A helical surface that interleaves lysines and arginines with acidic side chains and a few hydrophobic ones poses an awkward chemical problem: a binder has to cover the nonpolar groups without stranding the charges beside them. Our target, a bacterial DUF2188 domain-containing protein, presents such a surface. Every structure and binding outcome here is computed, and none has been measured.

The target sequence is: MPWTKKEYPVSLKNFMAPVRNKAIDIANALLAEGTEEQRAIAIATAKAEEWASNRGIKVRKDNAPEVKK

The starting design, a 92-residue minibinder, is: NDDDDDDAGADDGPATAAERAFAARIVREAVREVRPRAGAMSRDELFIPLINLAISLAEERDDGTMSSRSRRRIIRAMVRFVRAEIRRIKSQ

Structure prediction before any mutation:
Amino acid sequence: MPWTKKEYPVSLKNFMAPVRNKAIDIANALLAEGTEEQRAIAIATAKAEEWASNRGIKVRKDNAPEVKK
Amino acid sequence: NDDDDDDAGADDGPATAAERAFAARIVREAVREVRPRAGAMSRDELFIPLINLAISLAEERDDGTMSSRSRRRIIRAMVRFVRAEIRRIKSQ
């Protein structure tokens, strides 16, 4: 079952929405073609962060859990 | 307000000829970069470097006009091309 804006891996919760949605798109494409879930999430996360950083887009929320500190 | 049901979760449809051509070009470029070391790598070891490089190259070649639906179709096409290239590399 593909990820959605409402149902996505908890590891994406701290992303700003544009970054999270980018990661969801990448992960779903990888899953649809047979990539295992943990691998798909890891690739998608890294590439969404790279995409955002290259464009000066804020990656993570300011009020994220302690992990952000 | 089920924004994911409009596009996501459903089949985005087949990639256009342009999207497939773009995906194929990107994958060929990624394979060119990895091929010198591919003989020492298993099928499993080849997938991650190839797909990571392909996604990075696609974002680099994108002039900012690619829609989310088009991006999803291109990535799926790239995964298929990467898997096909791995089969060719390791079938020898």

The binder meets the target with its second helix, which carries positions 48 to 59, and its third, which carries 71 to 83. Each variant is built on and compared with the current lead, initially the starting design.

With E59R/I75Y, the binder likely ranks far below the current lead. Binder E59 forms a salt bridge with target K22 and rests against target W51, while binder I75 covers target I26 and A29. The variant has no reliable pose, but a cation beside lysine and a bulky ring in a snug spot are both plausible liabilities.

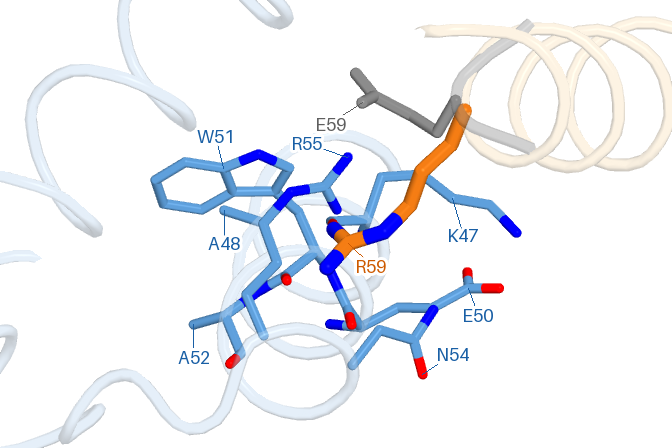
E59R laid onto the earlier pose near target K47, E50, W51 and R55, with the old side chain gray, the new one orange and target residues blue. In every panel, a dashed line is a polar contact in that particular model; some don't hold up in repeat predictions, and the text doesn't count them.

For this binder, D4E/I55R is predicted to hinder binding severely. Binder D4 sits in a loop without a steady partner, whereas I55 lies against target I26 and K47. No dependable complex emerges, perhaps because arginine brings charge into a hydrophobic contact next to a lysine.

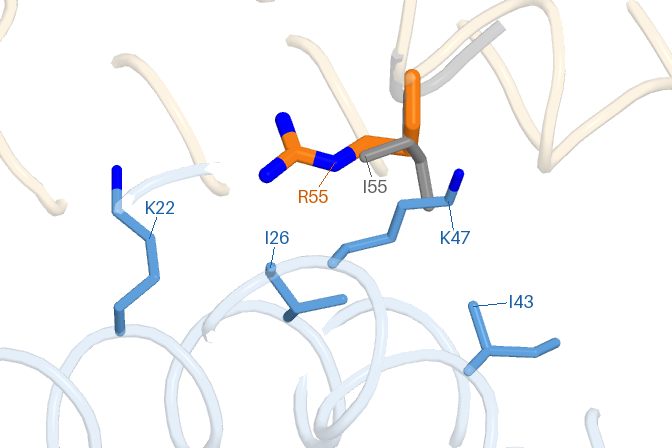
I55R laid onto the earlier pose, with target K22, I26, I43 and K47.

E59K/R71Q is expected to weaken the complex. Glutamine would relieve the like-charge approach of binder R71 to target K22, but lysine at 59 turns a salt bridge with that same residue into a potential repulsion. The pose is uncertain, so this balance is only an inference.

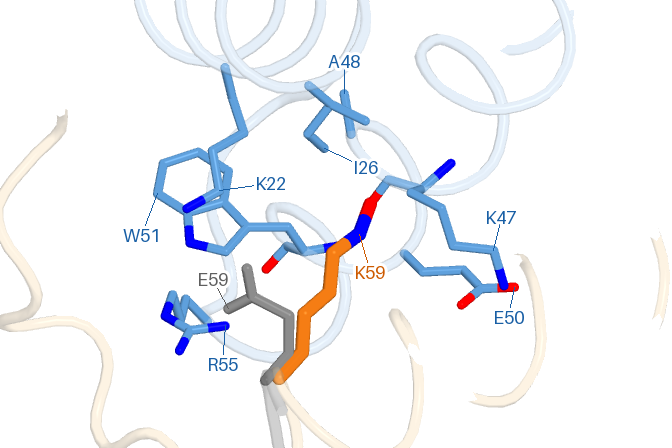
E59K with target K22, K47, E50, W51 and R55.

The predicted effect of I48K/N52R on affinity is strongly detrimental. Binder I48 leans on target R39 and I43, and N52 meets target K47 through packing and a backbone hydrogen bond. Two new cations facing this basic stretch may explain why the variant finds no convincing placement.

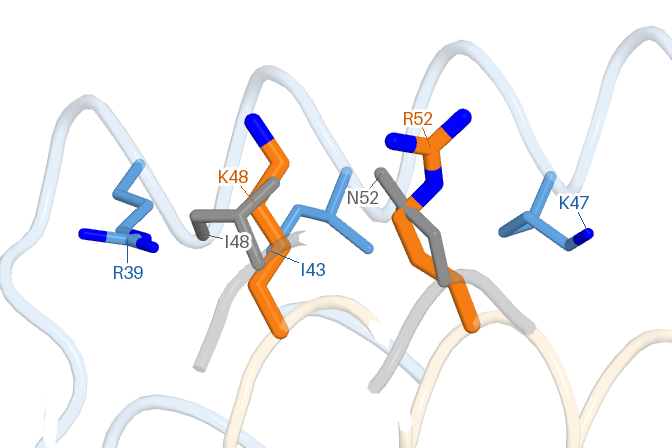
I48K/N52R with target R39, I43 and K47.

With D3S/S56A, the binder probably falls below the current lead. The binder's loop residue D3 only grazes target K5, but S56 hydrogen-bonds to target K47 and E50. Alanine lacks the hydroxyl for this, a possible cause, though the new pose is too uncertain to confirm it.

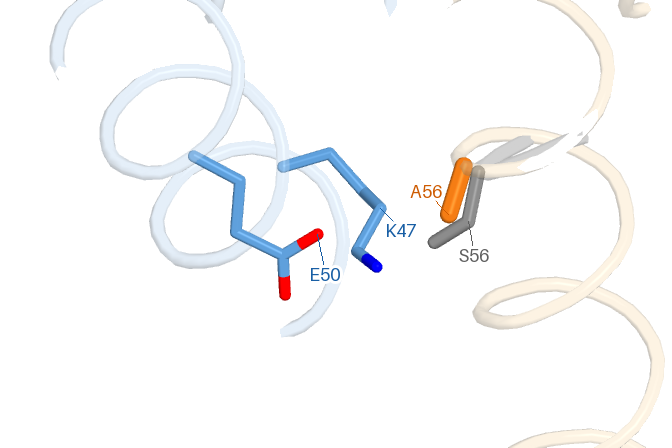
S56A with target K47 and E50.

D4L/I51N is predicted to hinder binding greatly. Position 4 has no stable contact to lose, while binder I51 sits against target I43. There is no trustworthy pose to inspect, but asparagine is a poor hydrophobic partner and may also destabilize the binder's second helix.

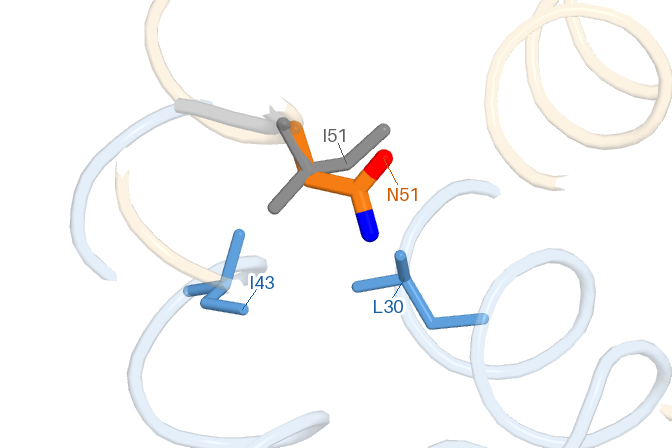
I51N laid onto the earlier pose, with target L30 and I43.

We expect S56F/R83A to weaken the complex substantially. Phenylalanine puts a large ring where the binder's serine bonds to target K47 and E50, and alanine removes the arginine that reaches the backbone of target E33. The placement is unreliable, and either loss could be responsible.

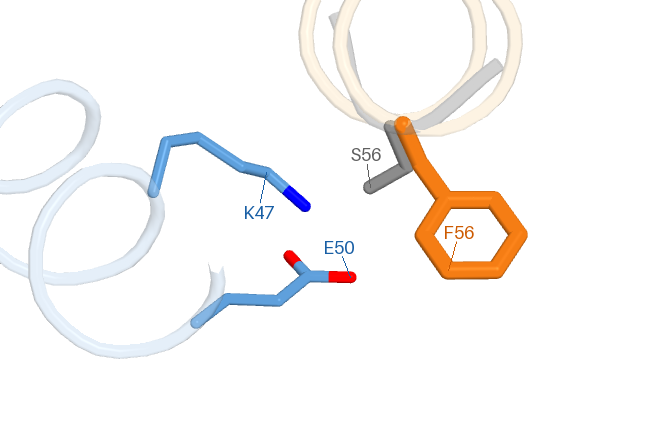
S56F laid onto the earlier pose, with target K47 and E50.

For D4E/R76I, the modelled effect on affinity is detrimental. Away from the uninvolved loop position, binder R76 lies across target A29 and A32 and forms a salt bridge with target E33. Isoleucine could supply nonpolar surface but neither the reach nor the charge, and the variant does not settle into a clear pose.

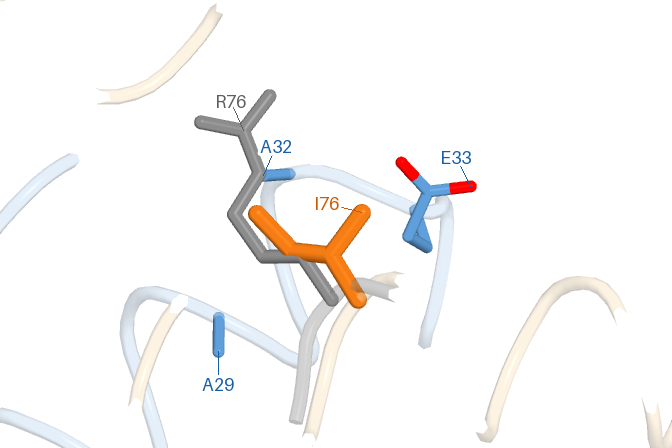
R76I with target A29, A32 and E33.

With A8K/E59D, the binder likely ranks far above the current lead, and both replacements are carried forward. Binder position 8 has no steady target contact before or after. D59 keeps the salt bridge to target K22 and the contact with target W51, and adds a backbone hydrogen bond with target R55. The shorter acid may let the helix seat more closely, though this modest change hardly explains so large a gain, and a contribution from K8 cannot be excluded.

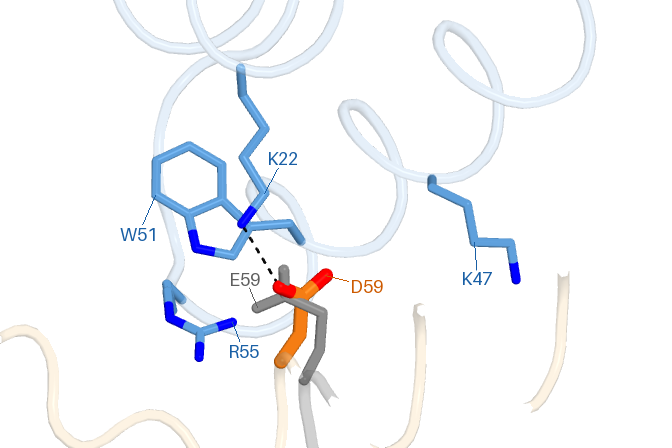
E59D with target K22, K47, W51 and R55.

R71Y/R76L is predicted to hinder binding. In the current lead, binder R71 offsets its proximity to target K22 with a salt bridge to target D25. Tyrosine touches both, and target I26 as well, but cannot form that bridge. L76 stays against target A29 and E33, losing the salt bridge and the contact with target A32. The added hydrophobic surface apparently does not repay the lost ion pairs.

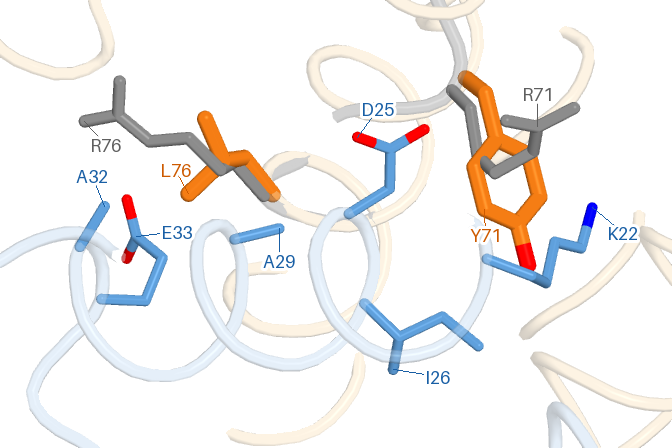
R71Y/R76L with target K22, D25, I26, A29, A32 and E33.

R72E/R76E should, by prediction, weaken the complex sharply. These binder arginines pair with target D25 and E33, respectively, so the reversals set acid against acid at both places. Repulsion is the natural reading, although no credible pose is available to show it.

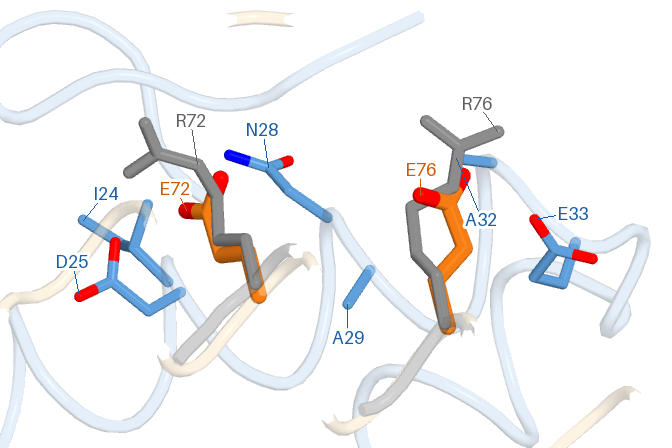
R72E/R76E laid onto the earlier pose, with target D25, A29, A32 and E33.

The expected effect of N52T/R71T on affinity is beneficial, and this variant becomes the current lead. Binder T52 preserves the packing and backbone hydrogen bond with target K47 and also reaches target I43. T71 gives up the bridge to target D25, but hydrogen-bonds to target K22 where arginine brought a like charge.

The surroundings shift too: binder D59 trades its salt bridge with target K22 for one with target R55, binder I75 gains target L30, and binder I55 loses target I26. The two threonines may allow a better overall fit, but their contributions cannot be separated.

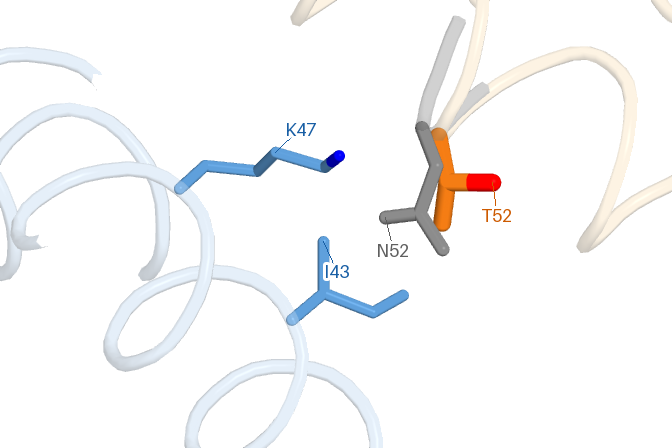
N52T with target I43 and K47.

With D2E/D59W, the binder likely ranks above the current lead, and both replacements are kept. Binder position 2 stays free of steady contacts. D59 has a salt bridge to target R55 and a hydrogen bond to target N54, but sits near the like charge of target E50.

Tryptophan gives up those side-chain bonds and spreads across target K22, I26, E50 and W51, hydrogen-bonding to the backbone of target K47 and retaining the backbone bond with target R55. Broader burial without the acid repulsion is a plausible explanation, though W59 is not tested alone.

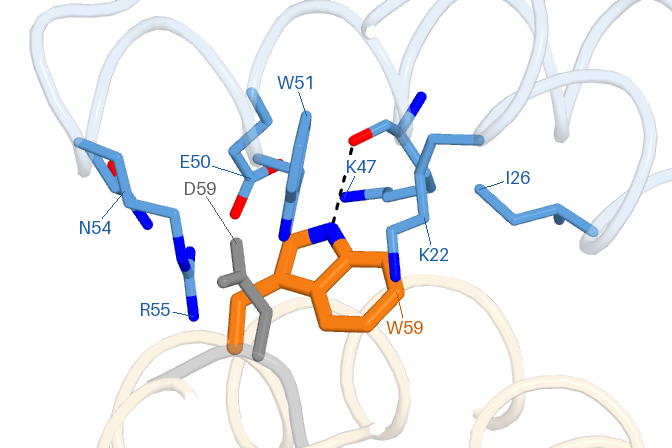
D59W with target K22, I26, K47, E50, W51, N54 and R55.

For this binder, I51A/S56H is predicted to impair binding. Binder I51 by now only brushes target L30 and I43, and alanine loses even that. H56 keeps a hydrogen bond to target E50 but not to target K47. Binder T52 also loses its backbone bond with target K47, and binder I75 its contact with target L30, suggesting a wider loosening.

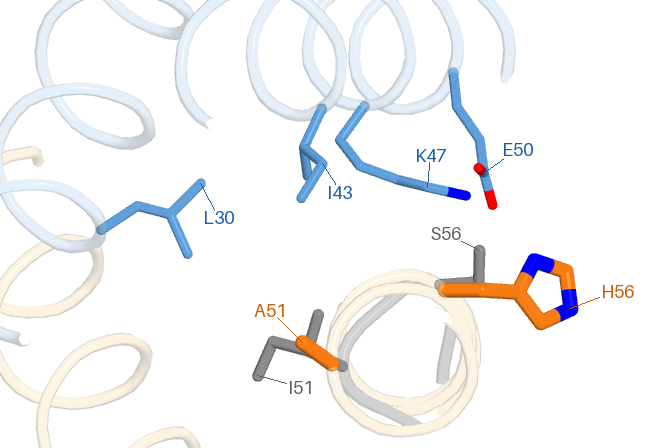
I51A/S56H with target L30, I43, K47 and E50.

D62S/I75V is expected to leave the complex about as stable as before, so the current lead stays. Serine drops the binder loop's salt bridge to target R55, and valine retains target A29 and L30 but no longer reaches target I26. Binder W59 loses its backbone bond with target R55, while binder M66 gains one with target K22, which may partly compensate.

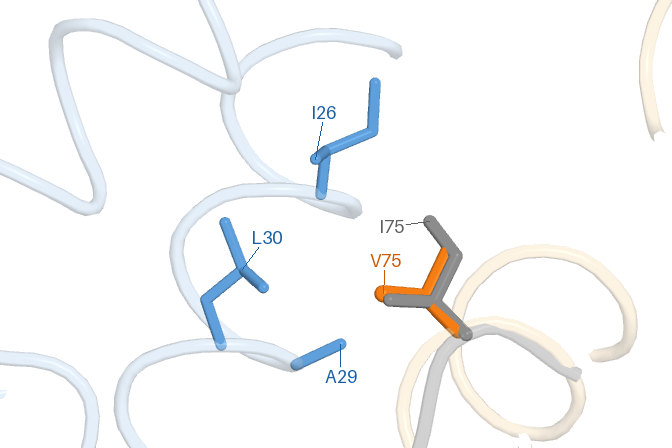
I75V with target I26, A29 and L30.

For D4S/R72M, the computed effect on affinity is unfavorable. Binder position 4 again has no steady partner. Methionine still lies against target D25 but cannot form arginine's salt bridge, which suggests that charge matters here beyond simple contact.

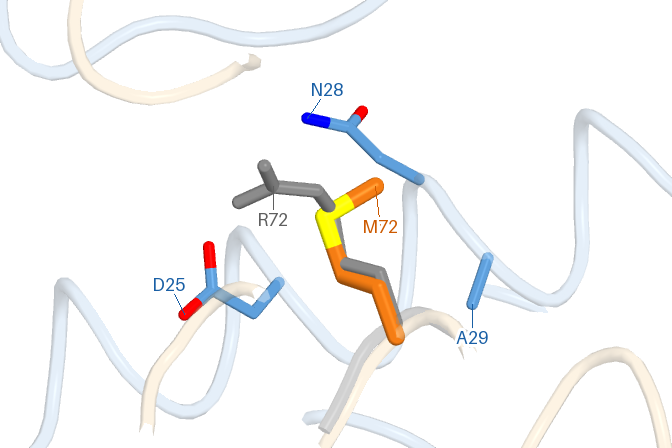
R72M with target D25, N28 and A29.

With W59Y/R80H, the binder likely ranks far below the current lead. Y59 keeps target K22, I26 and W51 and the backbone bond with target R55, but loses target E50 and the bond to the target K47 backbone. H80 still touches target E33, with a hydrogen bond in place of the salt bridge. Both replacements seem to supply only part of what they displace, and either could dominate.

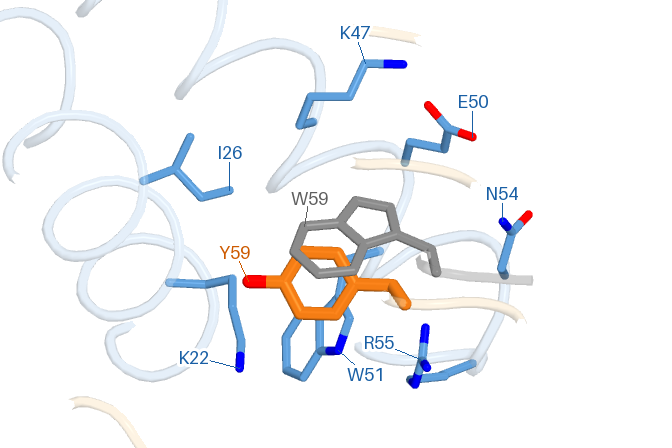
W59Y with target K22, I26, K47, E50, W51 and R55.

K8R/I75Q is predicted to hinder binding markedly. The loop replacement conserves charge at a position without a steady partner, while glutamine puts an amide where binder I75 covers target I26, A29 and L30. The pose becomes unreliable, conceivably because that patch offers a polar group little to bond with.

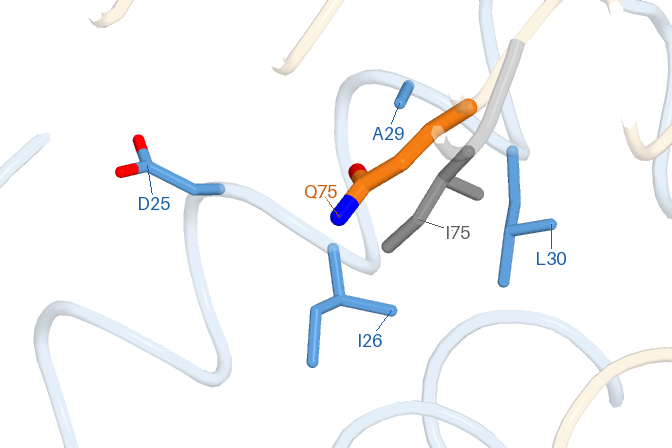
I75Q with target D25, I26, A29 and L30.

The best design overall is the D2E/D59W variant, which differs from the start by D2E/A8K/N52T/E59W/R71T. It is predicted to bind far better than the starting design, with a confidently modelled interface.

Its sequence is: NEDDDDDKGADDGPATAAERAFAARIVREAVREVRPRAGAMSRDELFIPLITLAISLAWERDDGTMSSRSTRRIIRAMVRFVRAEIRRIKSQ

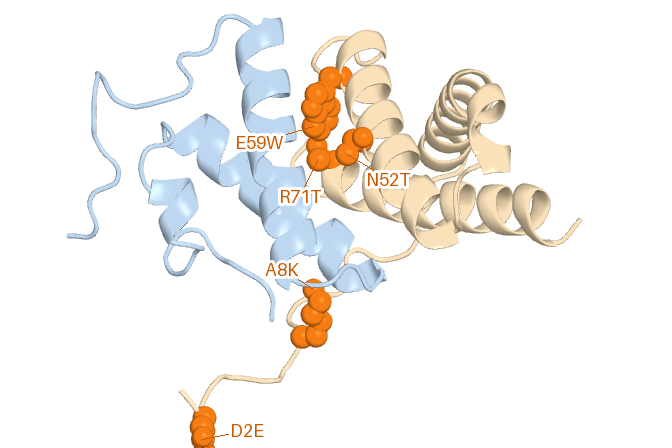
The whole final complex, with the target pale blue, the binder pale orange and side chains that differ from the start as orange spheres.

Since the replacements all come in pairs, preferences at single positions remain inferences. On the binder's third helix, the predictions favor arginines at 72, 76 and 80 to pair with target D25 and E33, with R83 reaching the target E33 backbone. Binder position 75 suits an aliphatic side chain over target I26, A29 and L30: isoleucine, or perhaps valine. At binder position 71, a small neutral hydroxyl appears to suit target K22.

On the second helix, they favor keeping the binder's isoleucines at 48, 51 and 55, threonine at 52 against target I43 and K47, and serine at 56 between target K47 and E50. Binder position 59 does best in designs with tryptophan, which spans target K22, I26, E50 and W51 and bonds to the target backbone.

The predictions argue against new cations along the binder's second helix, against removing or reversing the charges that face target D25 and E33, and against polar or aromatic replacements at binder position 75. They also disfavor giving up the small hydroxyl at binder position 56, whether for alanine or for a ring.